User: What surface does this minibinder cover on its target, a bacterial carboxymuconolactone decarboxylase-like domain-containing protein?

Target: MYYPKIYQKFIKRYPDLFESFKALGHQCRNAGPIPEKYQNLIKLGIAIGGDSRGAVMSGTRKALQSGASPEEIFHTVLLSLTTTGFPNMMGAMALVDEVIRSTSIDGREKDR

Starting binder: SEAVDYGYAYLRRLRDYQSDPQGRDIARRIREALAAGDEEALERALDEAGELMLDDLIWDAIN

Predicted structure:
Amino acid sequence: MYYPKIYQKFIKRYPDLFESFKALGHQCRNAGPIPEKYQNLIKLGIAIGGDSRGAVMSGTRKALQSGASPEEIFHTVLLSLTTTGFPNMMGAMALVDEVIRSTSIDGREKDR
Amino acid sequence: SEAVDYGYAYLRRLRDYQSDPQGRDIARRIREALAAGDEEALERALDEAGELMLDDLIWDAIN
């Protein structure tokens, strides 16, 4: 994947730091028994709690790729209601819904 | 070419940005640059897409 120039500069300037960070992330994912799908739903929940449209969109794609159903993703968004508030939850709902719909449209267009 | 491959990859990701006028404009410019074979226009549009989608691309790369 083509990455933004600032990200490329960071990796070139701090390669050992970046490699250590990635290795730590890998160890976090592998440290316990939670299957990948549920790891991705948890990370999506964390993204919903943050202030980032792109993180929610990326987290939704990863959840779908690891086998999460749209219903499981919607439920993840609903779980944020009482911790992040209704406006934040609805914003996240709109984002996950857009990603899910775009994936369906892309599949139909390729079915020619 | 490498830039052309990135152009198609970014168009796929930008489908999720269709409600954003900036996302739609960048996607149009990528498509036009690919059709014209205009590599300079393509690279400029890819840079702008990367800035728009910075958090998206970073989240994907590290999570």

Reply: It covers the target's tyrosine-rich N-terminus and neighbouring helices bearing hydrophobic and charged side chains. All structures and binding effects here are computed and would need experiments to confirm them.

User: Call the best binder so far the parent. Its Y10 rests against target M1 and Y2, hydrogen-bonding to the latter's backbone. Does Y10Q weaken or strengthen binding?

Reply: Neither; predicted binding is steady. Glutamine only grazes target Y2, suggesting the ring is dispensable. The parent stays.

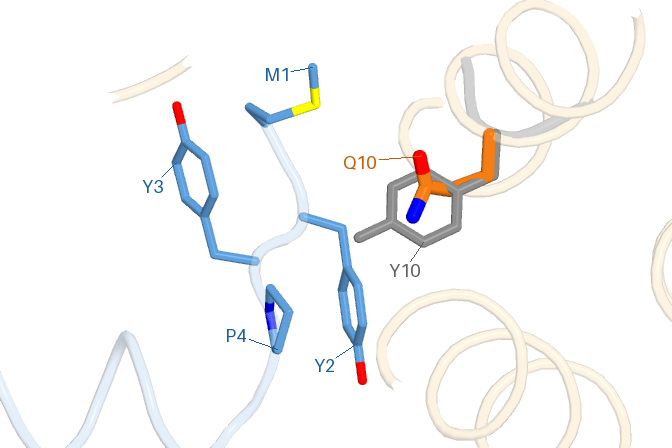
Y10Q near target M1 and Y2, with the old side chain gray, the new orange and target residues blue. The close-ups each come from a single predicted structure, whose polar contacts are dashed; the text goes by what most predictions agree on, which may be fewer bonds.

User: Binder I58 touches target Y7. What's the likely effect of I58V?

Reply: Likely no real change, so isoleucine stays. The smaller valine still reaches target Y7, which apparently suffices.

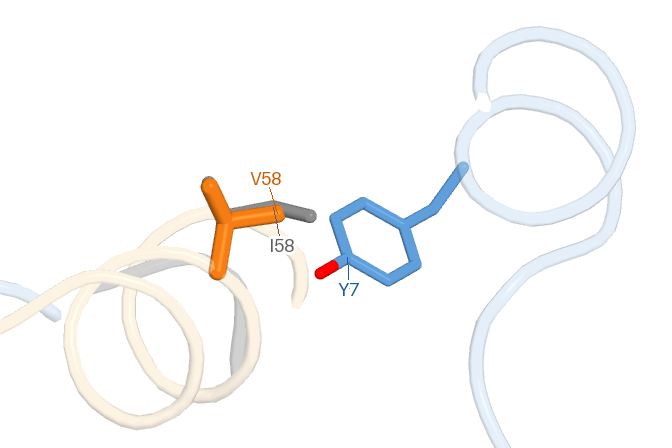
I58V beside target Y7.

User: Binder Y10 contacts the target's N-terminus, and binder Q18 grazes target E98. With Y10K and Q18V, is binding less or more avid?

Reply: Far less avid, as modelled. Lysine keeps the backbone bond to target Y2 but leaves target M1; valine still grazes target E98. Binder W59 also loses packing and D60 its salt bridge, which may matter, but neither swap is isolated.

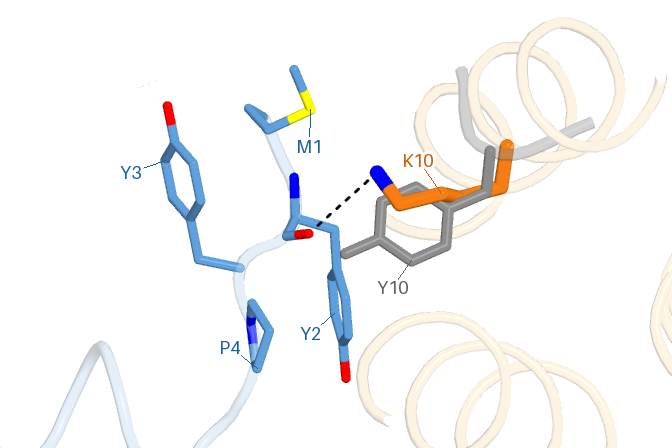
Y10K near target M1 and Y2.

User: Binder G50 skims target P4, while binder W59 nestles among target K43, A47, A55 and S58. Briefly, how do G50M and W59L change binding?

Reply: They sharply erode predicted binding. Methionine meets target P4, but leucine retains only target A55. Leucine probably underfills the broad tryptophan site, though methionine may contribute.

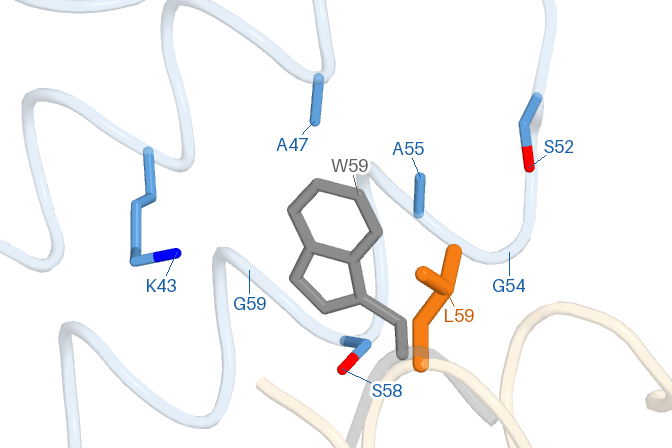
W59L among target K43, A47, A55 and S58.

User: Binder Y6 touches target M1 and Y2, and binder L57 target M1 and P4. Binder D60 bonds through its backbone to target S58 and K62, also salt-bridging the latter. Do Y6L, L57Q and D60Y weaken or strengthen binding?

Reply: They weaken it greatly in the prediction. Leucine keeps the old partners, glutamine bonds to target Y2's backbone, and tyrosine reaches target Q65. Losing the salt bridge and making a hydrophobic contact polar could both be costly.

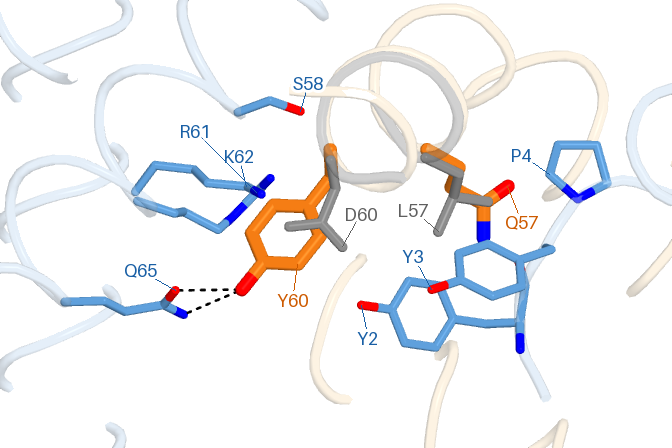
D60Y and L57Q with target Y2, P4, K62 and Q65.

User: Binder R13 lies against target R61, binder R15's backbone bonds to target S102, and binder L52 brushes target R53. What's the likely effect of R13F, R15Q and L52D?

Reply: Likely a large loss. Phenylalanine touches target M1 and R61, and glutamine keeps the backbone bond, but aspartate finds no stable partner and binder D60's salt bridge disappears. Any relief from separating like charges seems outweighed.

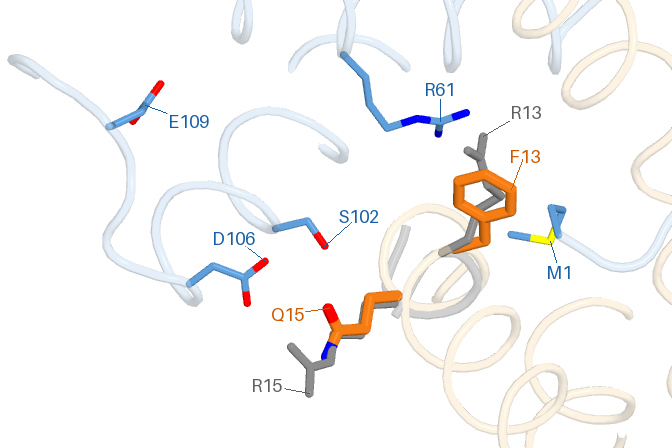
R15Q and R13F with target M1, R61 and S102.

User: Binder Y6 lies on target M1 and Y2. Does the Y6F design bind less or more avidly than the parent?

Reply: About equally, by prediction. Both contacts persist, so the hydroxyl looks unnecessary.

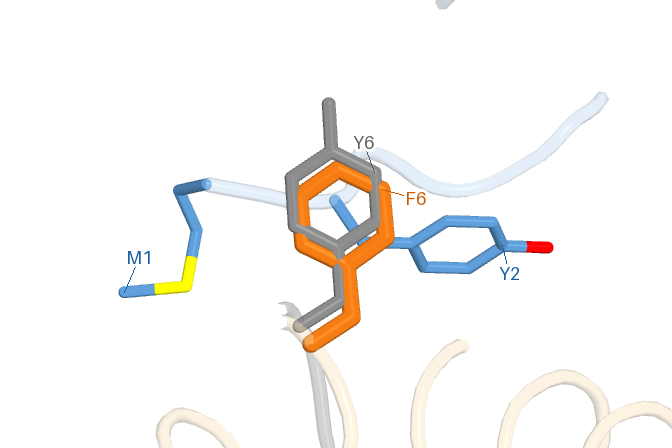
Y6F beside target M1 and Y2.

User: Binder D16 salt-bridges target R61 and contacts target V99 and S102; binder D47 bonds to target Y2 and K5. How do D16L and D47W change binding?

Reply: They leave computed binding about as is. Leucine meets target M57, E98 and V99, and tryptophan target M1, Y2 and Q8. New packing may offset the lost salt bridges.

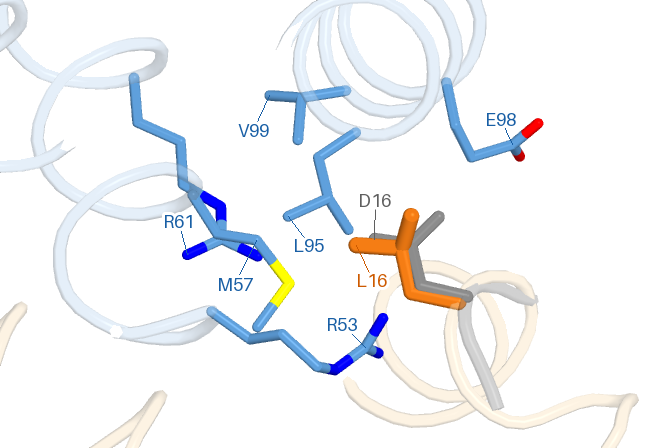
D16L near target M57, R61 and V99, with the old binder laid onto the new pose.

User: Binder Q18 grazes target E98, binder D60 holds target S58 and K62, and binder N63 bonds to target R29 and K43. Do Q18D, D60P and N63E weaken or strengthen binding?

Reply: They weaken predicted binding severely, so the starting design remains the parent. Glutamate pairs with target K62, but aspartate sits near negatively charged target E98, and proline loses D60's bonds. Proline may also distort the binder's helix.

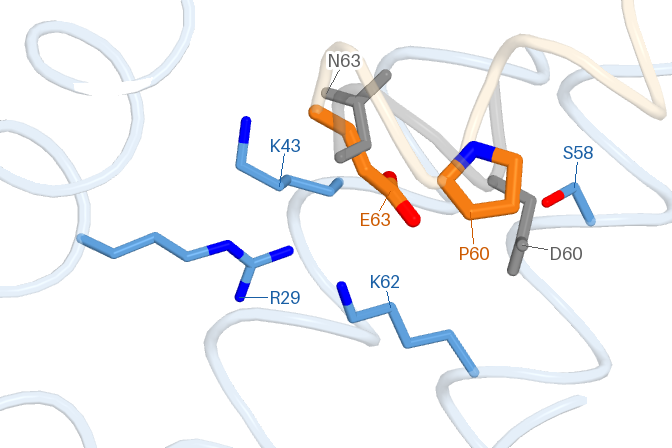
N63E and D60P with target R29, K43, S58 and K62.

User: Binder G50 scarcely reaches target P4. What's the likely effect of G50S?

Reply: Likely a gain, making this the parent. Serine fits against target Y3 and P4, while binder E2 and A3 engage the target's N-terminus. A small side chain plausibly fills a gap and steadies the helix better than glycine.

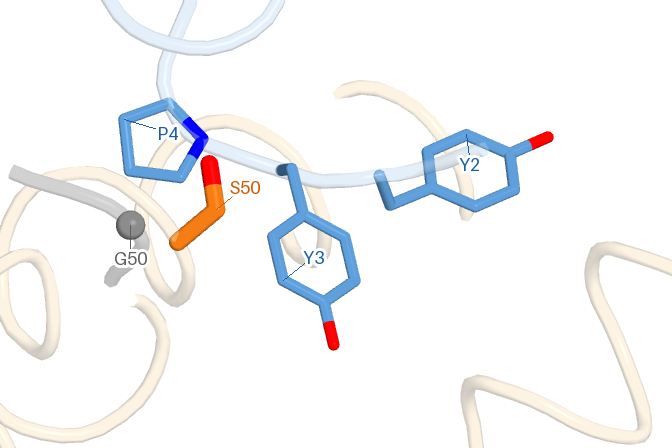
G50S beside target Y2, Y3 and P4.

User: Binder A3 and E43 contact target Y2; binder A61 skims target Y3 and Y7. With A3W, E43V and A61L, is binding less or more avid?

Reply: About equally avid, as modelled, so none is kept. Tryptophan stays on target Y2 and leucine reaches target Y3, Y7 and F18, but valine loses contact. Gains and losses may cancel.

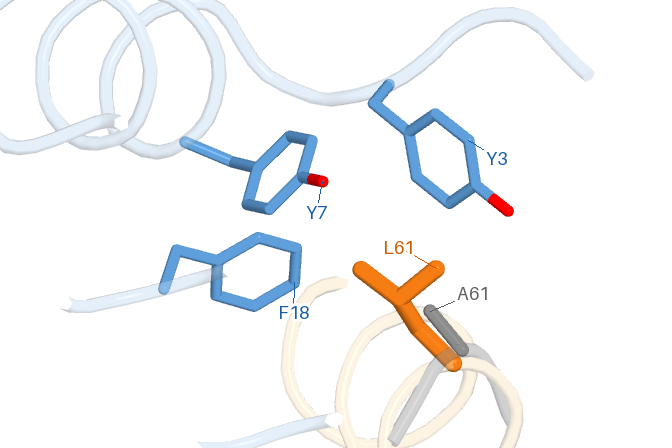
A61L among target Y3, Y7 and F18.

User: Binder E51 touches target P4 and bonds to target K5's backbone. How does E51S change binding?

Reply: It erodes predicted binding and is dropped. Serine holds neither contact, probably because it is too short.

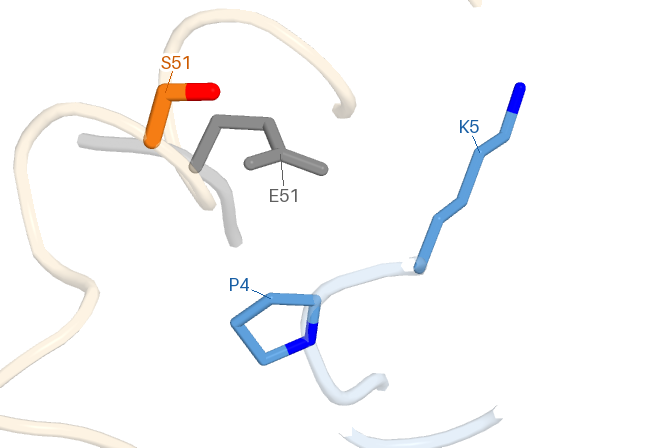
E51S near target P4 and K5.

User: Binder A61 lightly contacts target Y3 and Y7. Does A61R weaken or strengthen binding?

Reply: Neither, by prediction; alanine stays. Arginine lies against both rings and hydrogen-bonds to target Y7, but repulsion from target K22 may cancel the benefit.

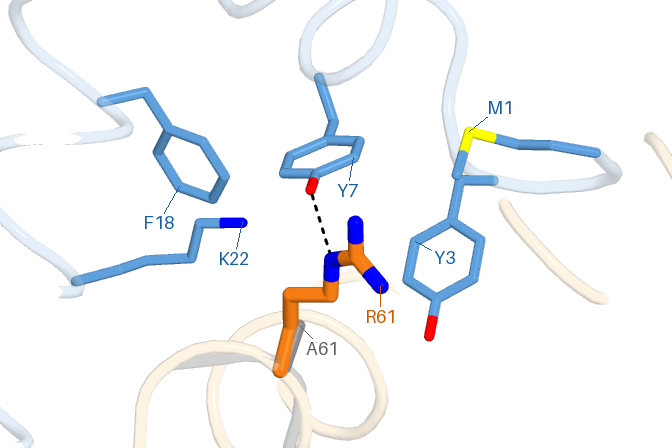
A61R near target Y3, Y7 and K22.

User: Binder Y10 touches target Y2 and bonds to its backbone; binder R12 has no lasting target contact. What's the likely effect of Y10N with R12K?

Reply: Likely a gain, and both carry forward. Asparagine keeps those contacts and adds target M1, which binder A9 and R13 also reach. Lysine stays unengaged. The smaller asparagine may let the helix settle closer, though neither swap is tested alone.

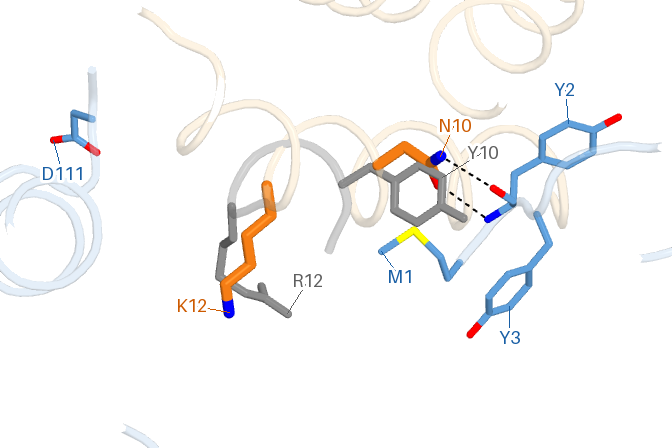
Y10N and R12K with target M1, Y2 and Y3.

User: Binder Y6 still covers target M1 and Y2. Does the Y6D design bind less or more avidly?

Reply: About equally in the prediction, so the parent stands. Aspartate keeps both partners and bonds to target M1's backbone, perhaps compensating for the ring.

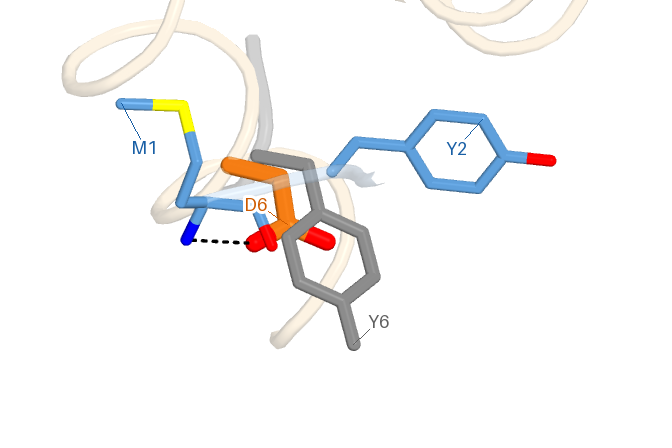
Y6D beside target M1 and Y2.

User: Besides that Y6 contact, binder E51 now only brushes target P4 and K5, and binder I62 touches target F21. How do Y6D, E51Y and I62T together change binding?

Reply: They boost predicted binding, giving a new parent. Aspartate again bonds to target M1. Tyrosine lies on target P4 and I6, bonding to the latter's backbone, and threonine meets target F18 and F21. Since Y6D alone is neutral, the gain probably involves the other swaps.

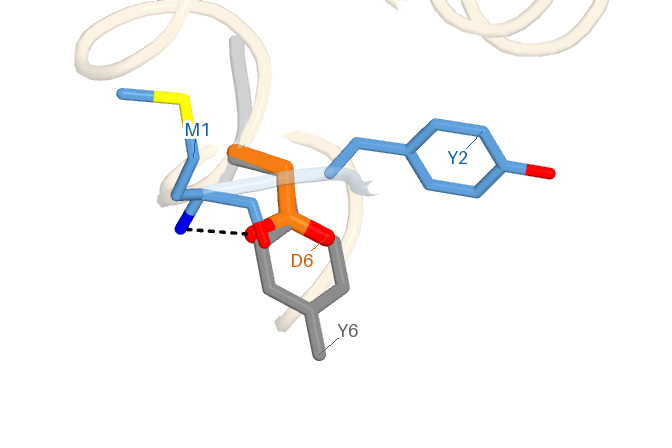
Y6D with target M1 and Y2.

User: Binder T62 sits against target F18 and F21. Does T62V weaken or strengthen binding?

Reply: Neither; computed binding holds steady, and threonine stays. Similarly shaped valine touches both rings, suggesting shape matters more than the hydroxyl.

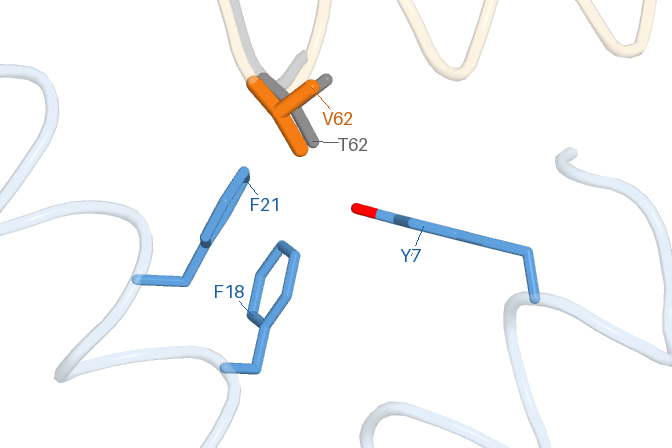
T62V near target Y7, F18 and F21.

User: Which design is best overall?

Reply: The one carrying Y6D, Y10N, R12K, G50S, E51Y and I62T. It is predicted to bind far better than the start, with a confidently modelled interface.

Its sequence: SEAVDDGYANLKRLRDYQSDPQGRDIARRIREALAAGDEEALERALDEASYLMLDDLIWDATN

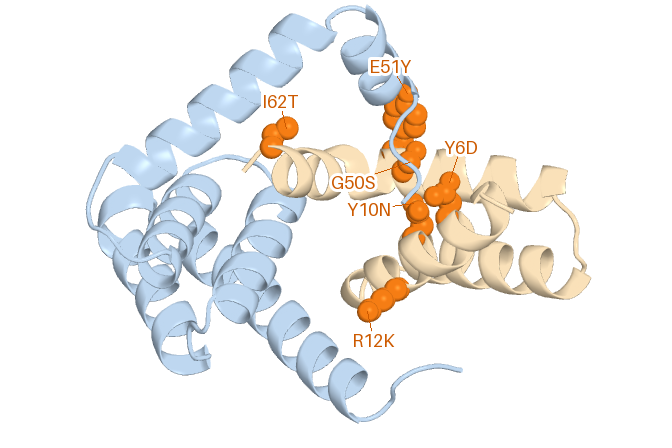
The final complex, with the target pale blue, the binder pale orange and changed side chains as orange spheres.

User: What does this target want from a binder?

Reply: The predictions favor a close fit around the target's N-terminus: small serine at binder position 50, a long side chain such as tyrosine at 51, and asparagine at 10, tested only alongside K12. Binder position 6 accepts a ring or aspartate, while branched side chains at 58 and 62 suit the target's aromatic residues.

Along the target's helices, the favored designs keep bulky binder W59, binder D60 beside target K62, and binder D16, D20 and D56 pairing with target arginines, although D16 appears replaceable.

The predictions argue against shortening binder position 51 to serine. With less certainty, because these swaps come in groups, they also discourage shrinking W59, making L57 polar, or replacing D60 with proline or tyrosine.